A binder for this site has to cover a patch of strands and loops where aromatic and aliphatic side chains lie among charged and polar groups. Burying the nonpolar surface is generally favorable, but any polar group that loses its water needs a new partner. The target is a YdhG-like domain-containing protein from Pseudomonadota, and the sequence given may be a single domain of it.

Target sequence: MTNRTTASDADVDAFIDAVSDPVRREDARAVRALYERVSGEPARMWGSSIVGCGEYAYRASGKDQRMCSIGFSPRKAETVLYLAQDFPGKTDLLAQLGPHRTGVGCVYVKRLDKIDAGVLERLVAAAFAALQATG

Starting design, a 66-residue helical minibinder: SKLRKFINYVKKIVERYEREGVVTEDEIDDVEGFFLFILAPHSEDDDPLFQEAKKLFKEFIKRFKQ

Backbone model:
Amino acid sequence: MTNRTTASDADVDAFIDAVSDPVRREDARAVRALYERVSGEPARMWGSSIVGCGEYAYRASGKDQRMCSIGFSPRKAETVLYLAQDFPGKTDLLAQLGPHRTGVGCVYVKRLDKIDAGVLERLVAAAFAALQATG
Amino acid sequence: SKLRKFINYVKKIVERYEREGVVTEDEIDDVEGFFLFILAPHSEDDDPLFQEAKKLFKEFIKRFKQ
């Protein structure tokens, strides 16, 4: 018996292909590829709207729960990047990224072709490494 | 503490919703990101504040993301 939910590549492909805005859709493909490259893991769906790579475990209510180590969600107007982890140099990297918004738990990017791809990769790699150290 | 800040943040959003009927996509995304990528990896299951945060998170997501 498996003790975790597994999403397939087909499920992620279907989700991204269903994104109606072509910019959002192509950006989702690019972020997926980046996440797979950084993590060395295939992307999976986590719930209905998070595409993510890697996984960590946490305990809640006496049960093991699992979640992706790095995740993103294509939204109507922006790509939501779940890069909330604390790590050295995050502020400096965000300053070099190009146009974005920050929330308490997310980074929002309207168009990937307007930001520095190398800086984004460094942000994603650092966020992934931060959760690898945890679990 | 980050757990206290999260609990207060969620309660503030719900209070505004009860008054004004609106929760934004940004707020839903921030609640998810804060809990899943900051709090859950660094919290102990037997911490009462984490148990409260988890309960609020589950109720929030059920209410506003479904």
């Amino acid at each position: 018996m498996t003790n975790r939910t597994t999403a397939s590549d087909a499920d992620v492909d279907a989700f991204i292909d269903a994104v109606s805005d072509p910019v959002r859709r192509e950006d989702a493909r690019a972020v997926r590829a980046l996440y797979e490259r950084v993590s060395g893991e295939p992307a999976r769906m986590w719930g209905s709207s998070i595409v993510g790579c890697g996984e960590y475990a946490y305990r809640a209510s006496g049960k093991d729960q699992r979640m992706c180590s790095i995740g993103f969600s294509p939204r109507k107007a922006e790509t939501v990047l779940y890069l909330a982890q604390d790590f050295p140099g995050k502020t400096d990297l965000l300053a070099q990224l190009g146009p974005h918004r920050t929330g308490v738990g997310c980074v929002y990017v309207k168009r990937l072709d307007k930001i520095d791809a190398g800086v984004l990769e460094r942000l994603v790699a650092a966020a992934f490494a931060a959760l690898q150290a945890t679990g | 503490s980050k757990l206290r800040k999260f609990i207060n943040y969620v309660k503030k959003i719900v209070e505004r919703y009860e008054r004004e009927g609106v929760v934004t996509e940004d707020e839903i995304d921030d609640v998810e990101g804060f809990f899943l990528f900051i709090l859950a990896p660094h919290s102990e299951d037997d911490d009462p504040l984490f148990q409260e945060a988890k309960k609020l998170f589950k109720e929030f997501i059920k209410r506003f993301k479904q």

All structures and effects on binding described here come from computational prediction, and none is measured. Each round mutates the running best, initially the starting design, and is compared with it. Mutated residues always belong to the binder.

Round 1 introduces p.Asp29Phe/p.Leu36Met in helix 2. Asp29 forms a salt bridge with target Arg75 and lies against target Val80 and Tyr108, while Leu36 touches target Met67 and makes a backbone hydrogen bond to target Tyr56. Predicted stability is about unchanged, and the pair is not kept. In a shifted pose, Phe29 contacts only target Arg75 and Met36 only target Met67, while binder Asp30 takes over the salt bridge. Losses and gains may offset each other.

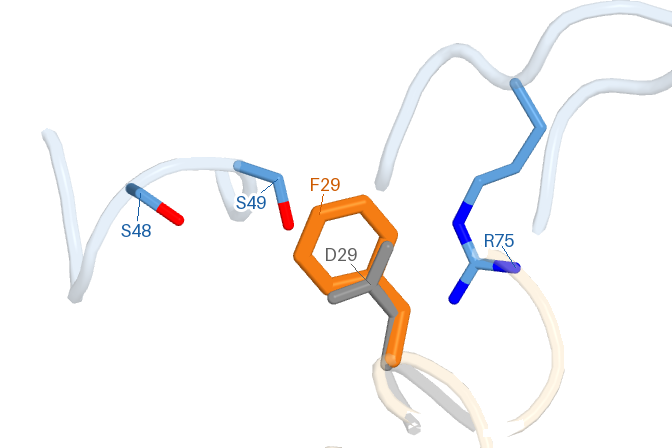
The p.Asp29Phe site with target Ser48, Ser49 and Arg75; in close-ups the old side chain is gray, the new one orange and target residues blue. Each close-up shows one of several predicted models, with close polar atoms joined by dashes; only those that persist from model to model count as bonds in the text.

Round 2 tests p.Gly33Ile/p.Phe34Leu in the same helix. Gly33 only grazes target Tyr82, Ala84 and Gly105, and Phe34 rests on target Val104. The pair is predicted neither to stabilize nor to destabilize the complex and is dropped. The binder shifts, with Ile33 reaching target Ile50 and Tyr82 and Leu34 staying on target Val104. Added bulk at one position may balance its loss at the other.

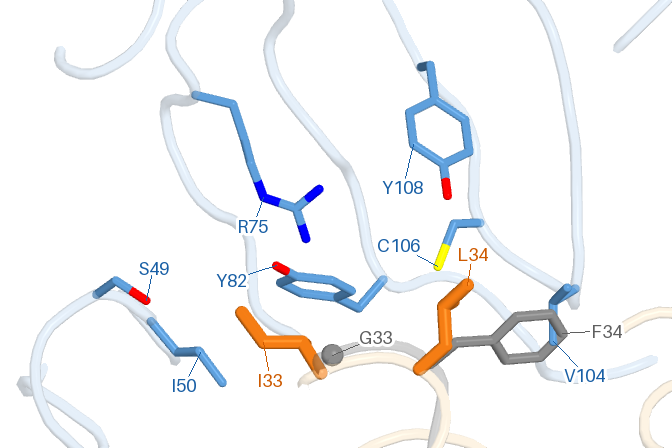
The p.Gly33Ile/p.Phe34Leu pair among target Ile50, Arg75, Tyr82, Val104 and Tyr108.

In round 3, p.Asp30Leu replaces a helix 2 aspartate that sits against target Gly103 and Val104 and hydrogen-bonds to the backbone of target Val104 and Gly105. The mutation is predicted to destabilize the complex and is discarded. The variant cannot be placed reliably on the target, so its contacts are unknown. A plausible cause is that a leucine side chain cannot make the polar interactions of a carboxylate.

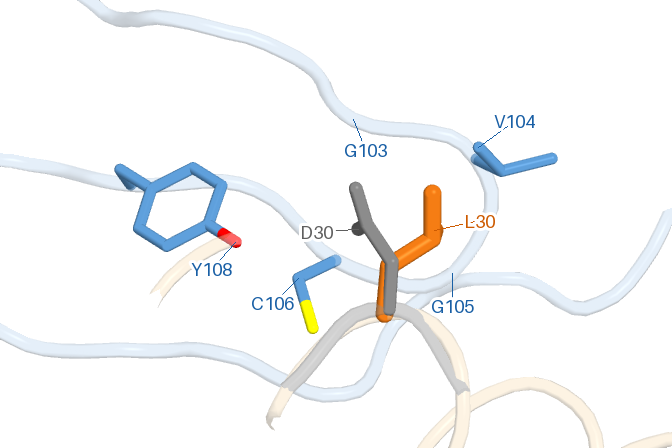
The p.Asp30Leu variant laid onto the earlier pose, beside target Gly103, Val104, Gly105 and Tyr108.

Round 4 makes p.Asp29Leu, removing the aspartate that pairs with target Arg75 and touches target Val80 and Tyr108. This is predicted to stabilize the complex, and the variant becomes the running best. Leu29 lies against target Arg75, and binder Asp26 no longer sits close to the like charge of target Glu78. The benefit may come from shedding an acid that is costly to bury and easing that repulsion, more than from leucine itself. Round 1 also removes this acid, but with a bulkier replacement and a second mutation.

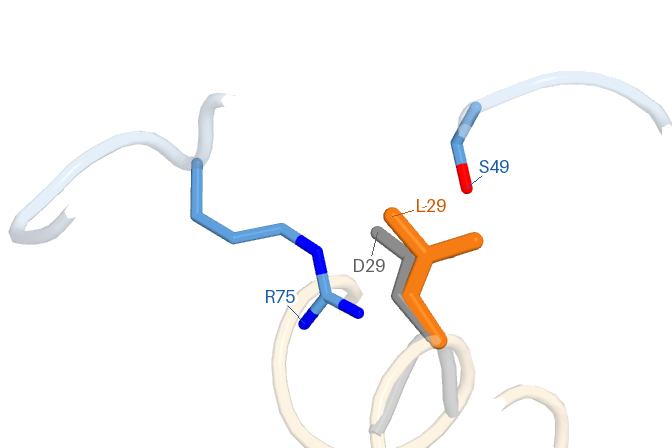
The p.Asp29Leu site with target Ser49 and Arg75.

Round 5 turns to p.Glu25Gln, at a helix 2 position with no lasting target contact. The predicted effect is negligible, and the running best stands. Gln25 finds no steady partner either, which probably explains why exchanging the acid for an amide matters so little.

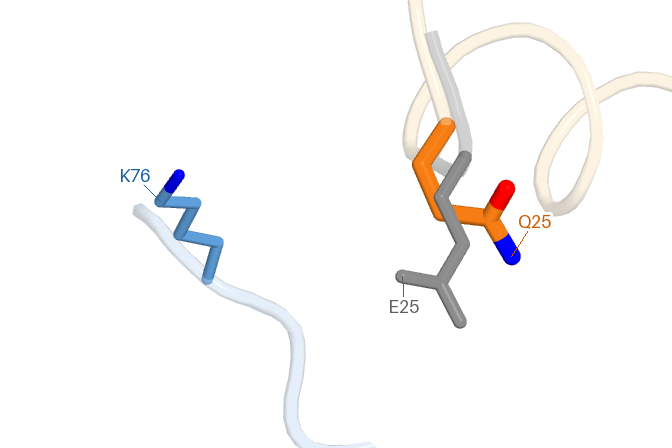
The p.Glu25Gln site, drawn with target Lys76.

Round 6 examines p.Asp30Glu. In the running best, Asp30 now forms a salt bridge with target Arg75 and both touches and hydrogen-bonds to target Tyr108. Lengthening it is predicted to destabilize the complex, so aspartate stays. No dependable pose emerges for the variant. Since glutamate keeps the charge, the position appears to need a carboxylate at the shorter reach of aspartate.

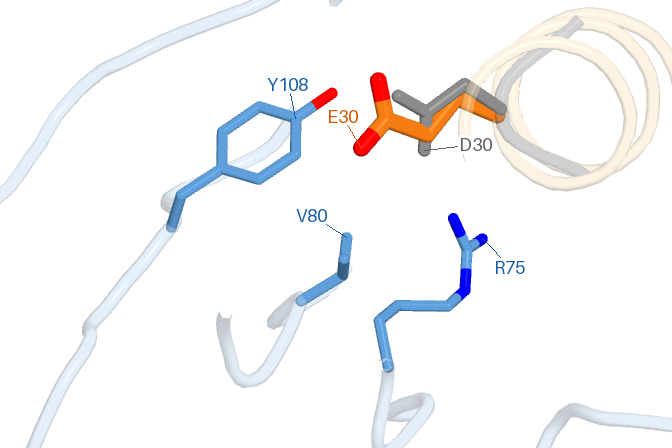
The p.Asp30Glu variant laid onto the earlier pose, with target Arg75, Val80 and Tyr108.

In round 7, p.Asp45Leu alters a loop residue that has no steady target partner in the running best. The complex is predicted to be about as stable as before, and the mutation is left behind. Leu45 does reach target Ser61, but a small polar loop residue presumably offers it little nonpolar surface.

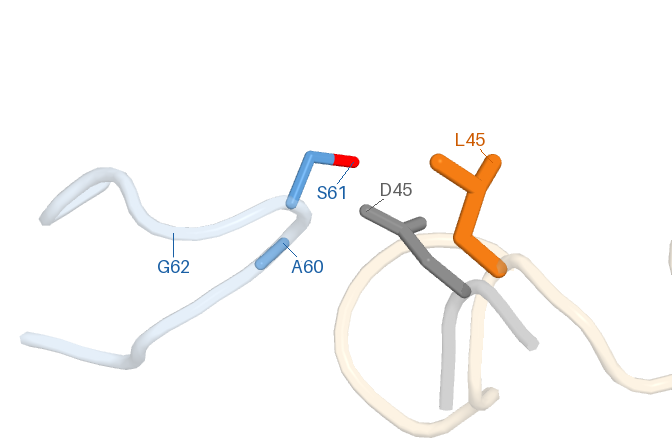
The p.Asp45Leu site beside target Ala60, Ser61 and Gly62.

Round 8 applies p.Phe37Leu to a helix 2 ring that lies on target Ile50 and Met67. Predicted stability hardly moves, and phenylalanine is retained. Leu37 keeps both contacts and adds target Tyr82, while binder Lys2 gains a hydrogen bond to the backbone of target Ala84. This patch seems to accept a hydrophobic side chain without requiring a ring.

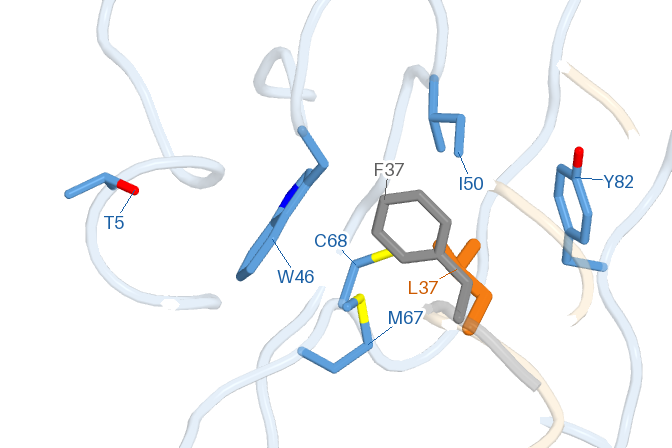
The p.Phe37Leu site among target Trp46, Ile50, Met67, Cys68 and Tyr82.

Round 9 tests p.Pro41Leu in the loop after helix 2, where proline rests against target Tyr56 and Tyr58. The change is predicted to be neutral and is not adopted. As the pose shifts, Leu41 meets target Ala84, which binder Ile38 leaves, and binder Ala40 reaches target Met67. Nonpolar contact appears to be redistributed without a net gain.

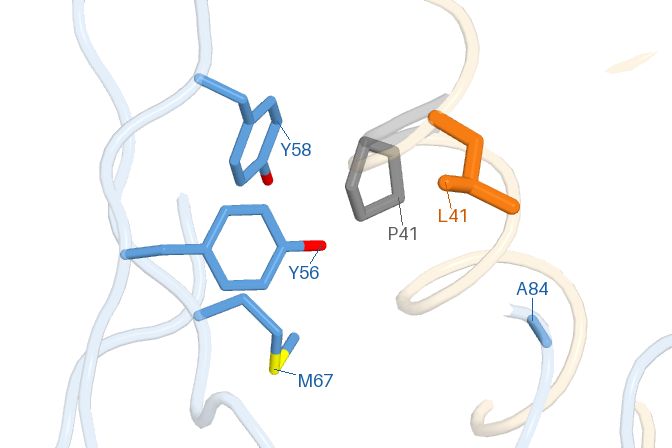
The p.Pro41Leu site with target Tyr56, Tyr58, Met67 and Ala84.

In round 10, p.Phe6Trp enlarges a helix 1 residue that contacts target Val104. The larger ring is predicted to destabilize the complex and is rejected. Trp6 holds no steady target contact, the binder moves, and its Asp30 loses the hydrogen bond to target Tyr108. The indole may be too large to sit here without disturbing interactions elsewhere.

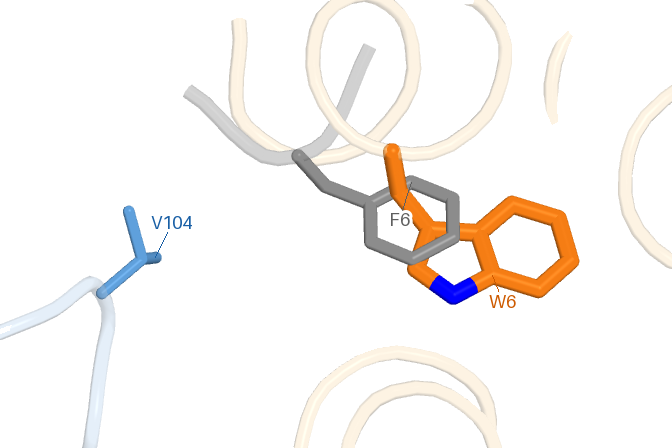
The p.Phe6Trp site with target Val104.

Round 11 introduces p.Ala40Glu at a loop alanine that only brushes target Tyr58. Glutamate is predicted to stabilize the complex and joins Leu29 in the running best. Glu40 lies against target Ala60, and binder Lys65 gains a hydrogen bond to target Ser48. The longer side chain probably reaches surface that alanine cannot, although these contacts show no specific role for its charge.

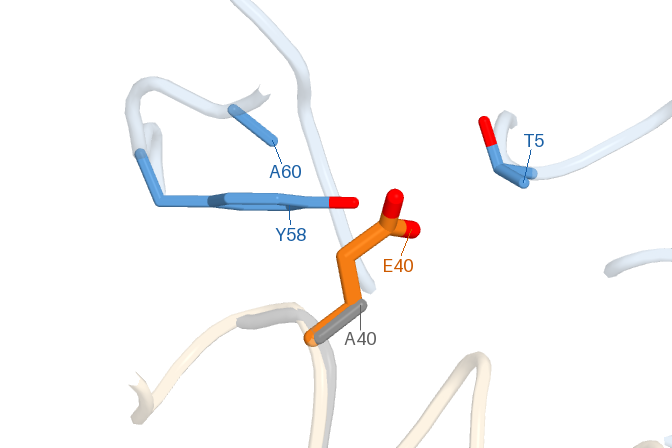
The p.Ala40Glu site with target Thr5, Tyr58 and Ala60.

Round 12 makes p.Ile38Gly, deleting a helix 2 side chain that touches target Tyr82, Ala84, Val104 and Gly105. The deletion is predicted to stabilize the complex and is carried forward. Gly38 just skims the last three of these, and binder Phe34 gains contact with target Gly103, while hydrogen bonds from binder Leu29 to target Arg75 and from binder His42 to target Tyr56 disappear. The contacts do not readily explain the gain. Possibly the absence of a branched side chain lets the helix settle more easily against the target loop.

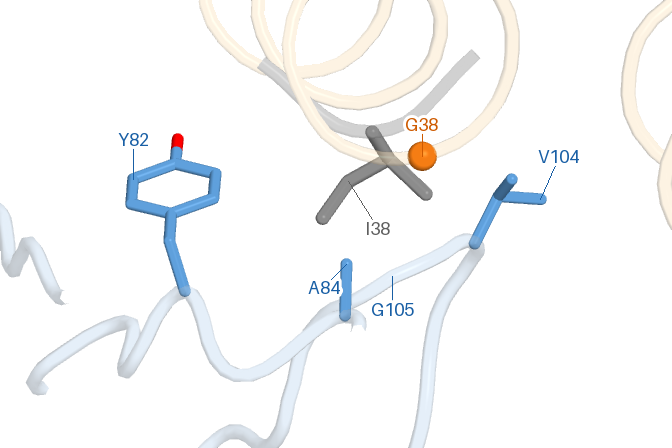
The p.Ile38Gly site facing target Tyr82, Ala84, Val104 and Gly105.

Round 13 combines p.Phe37Trp/p.Lys54Val. Phe37 now sits among target Ile50, Met67, Cys68 and Tyr82, and Lys54 in helix 3 hydrogen-bonds to target Ser61. Together the mutations are predicted to destabilize the complex strongly, and neither is kept. Trp37 trades target Ile50 for Leu83, Val54 has no steady partner, and binder Phe34 leaves target Gly103. Crowding of the hydrophobic patch, the lost hydrogen bond or both could be responsible.

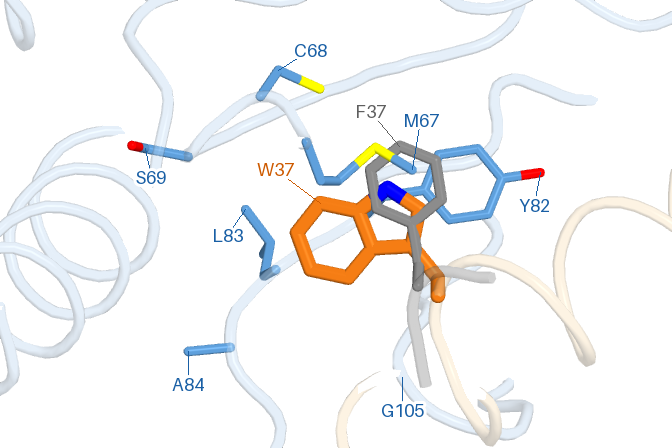
The p.Phe37Trp site among target Met67, Cys68, Tyr82 and Leu83.

Round 14 pairs p.Asp30Glu/p.Leu36Gln. Asp30 still engages target Arg75 and Tyr108, whereas Leu36 makes only glancing contact with target Tyr58 and Met67. A large destabilization is predicted, leaving the running best as it is. The variant has no trustworthy pose to inspect. Round 6 suggests that Glu30 contributes, but a further cost from placing a polar amide near the target's methionine cannot be separated out.

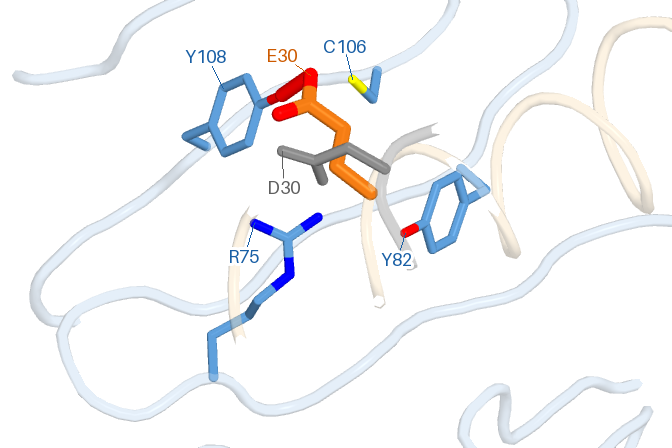
The p.Asp30Glu site with target Arg75, Tyr82, Cys106 and Tyr108.

In round 15, p.Phe6Val/p.Glu25Gln changes a ring that by now only grazes target Val104 and an acid with no steady contact. The pair is predicted to stabilize the complex, and both mutations enter the running best. In a shifted pose, Val6 rests on target Val104 while Gln25 stays unengaged. Binder Lys2 and Glu32 gain hydrogen bonds to target Thr102 and Thr5, respectively, and binder Lys54 loses its bond to target Ser61. Because p.Glu25Gln alone is neutral in round 5, albeit in an earlier design, valine is the likelier cause. A compact residue may seat helix 1 better, consistent with the tryptophan result.

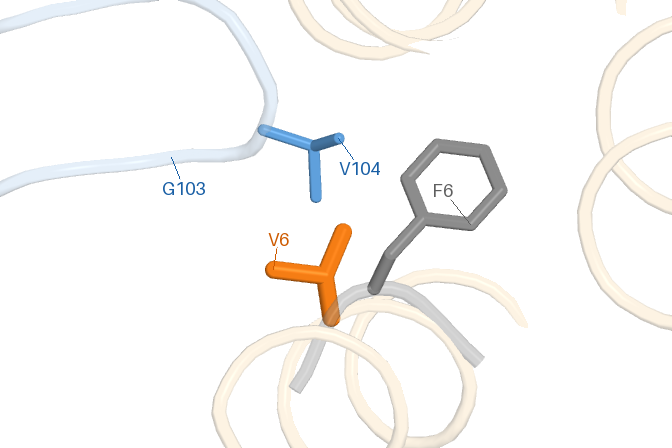
The p.Phe6Val site beside target Gly103 and Val104.

Round 16 reverses a charge with p.Asp26Arg, at a helix 2 aspartate lying against target Arg75. The reversal is predicted to destabilize the complex greatly and is discarded. Arg26 forms a salt bridge with target Glu78 and a backbone hydrogen bond to target Tyr108, but also comes close to target Arg101 and Lys110. The pose shifts, and binder Lys2 loses its hydrogen bonds to target Thr102. Repulsion and displacement probably outweigh the new ion pair.

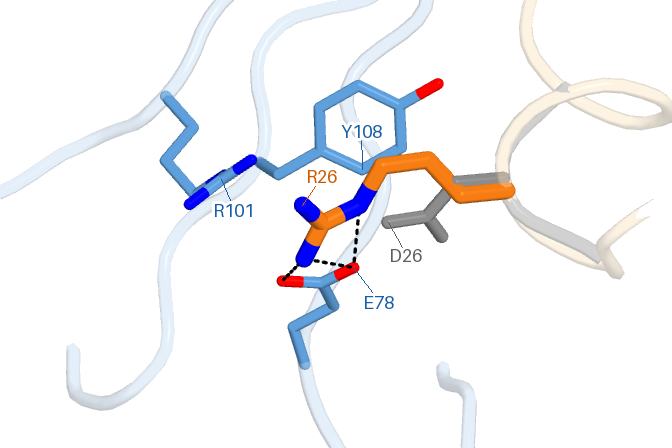
The p.Asp26Arg site with target Glu78, Arg101 and Tyr108.

Round 17 tests p.Asp30Leu/p.Gln66Thr, replacing the aspartate bonded to target Arg75 and Tyr108 and a terminal glutamine that brushes target Asn3. The complex is predicted to be far less stable, and the pair is rejected. Leu30 only skims target Arg75 and Tyr82, Thr66 lightly touches target Lys63, and in the altered pose binder Leu29 leaves target Ser49 and Arg75. Given round 3, loss of the carboxylate is the likely main cause, though a share for Thr66 is not excluded.

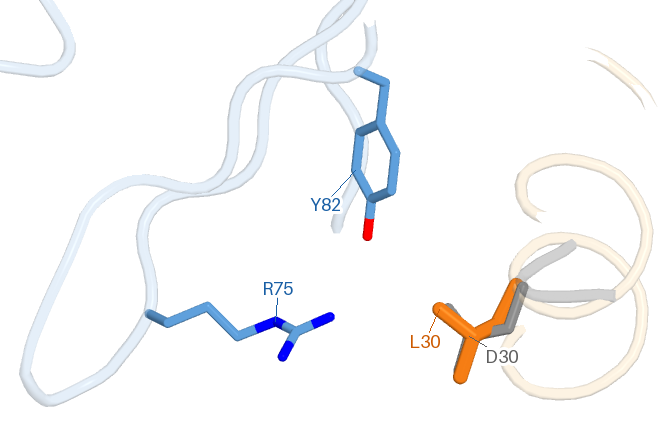
The p.Asp30Leu site with target Arg75 and Tyr82.

In round 18, p.Leu29Ser shrinks a residue that contacts target Ser49 and Arg75 and makes a backbone hydrogen bond to the latter. No appreciable change in stability is predicted, so leucine remains. Ser29 has only faint contact with target Arg75 and Tyr82, while binder Asp26 picks up a backbone hydrogen bond to that arginine. Tolerance of serine supports the inference that the gain in round 4 owes more to removing aspartate than to adding leucine.

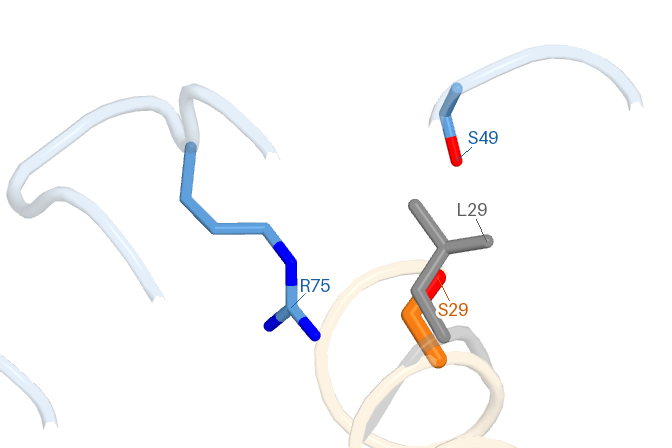
The p.Leu29Ser site with target Ser49 and Arg75.

Round 19 makes p.Leu39Met, at a helix 2 leucine resting on target Val104. It is predicted to leave stability much the same and is not taken up. Met39 touches that valine only lightly, binder Lys2 loses its hydrogen bond to the backbone of target Thr102, and binder Phe34 leaves target Tyr108. These particular contacts seem to carry little weight.

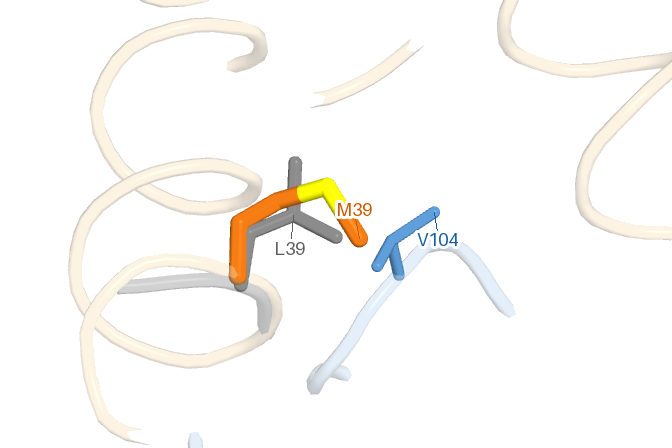
The p.Leu39Met site with target Val104.

The best design overall is the round 15 variant, which carries p.Phe6Val/p.Glu25Gln/p.Asp29Leu/p.Ile38Gly/p.Ala40Glu. It is predicted to form a far more stable complex than the starting design, and its interface is modelled with confidence.

Final sequence: SKLRKVINYVKKIVERYEREGVVTQDEILDVEGFFLFGLEPHSEDDDPLFQEAKKLFKEFIKRFKQ

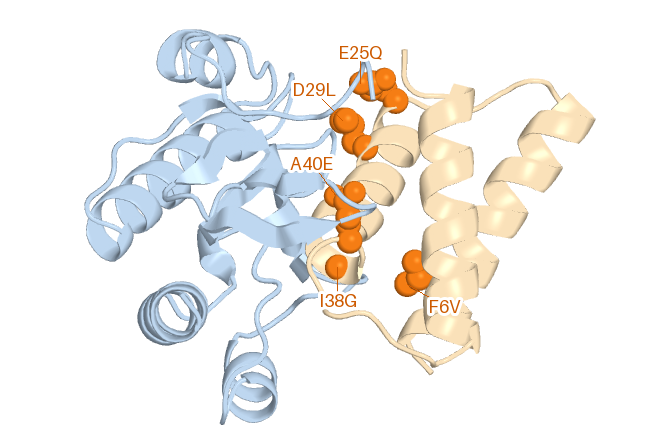
The whole final complex, with the target pale blue, the binder pale orange and side chains that differ from the start as orange spheres.

The predictions favor a binder that lays helix 2 across the site with an aspartate at position 30, paired with target Arg75 and hydrogen-bonded to target Tyr108. Both charge and length appear to matter, since every variant with leucine or glutamate there is predicted to be less stable. Nonpolar contact centers on binder Phe34, against target Gly103, Val104, Cys106 and Tyr108, and binder Phe37, against target Ile50, Met67, Cys68 and Tyr82. Leucine serves about as well at position 37.

Near target Val104, the predictions favor small binder residues, valine at position 6 and glycine at 38. Binder position 29 does well with uncharged leucine or serine. Position 40 prefers glutamate to alanine, and in the final model this glutamate forms a salt bridge with target Arg4 and a hydrogen bond with target Tyr58. Binder positions 25, 39, 41 and 45 tolerate the substitutions tried. The changes to avoid in the binder, according to these predictions, are replacement of Asp30, tryptophan at position 6, tryptophan at 37 combined with valine at 54, and arginine at 26, where it faces the positive charges of target Arg101 and Lys110.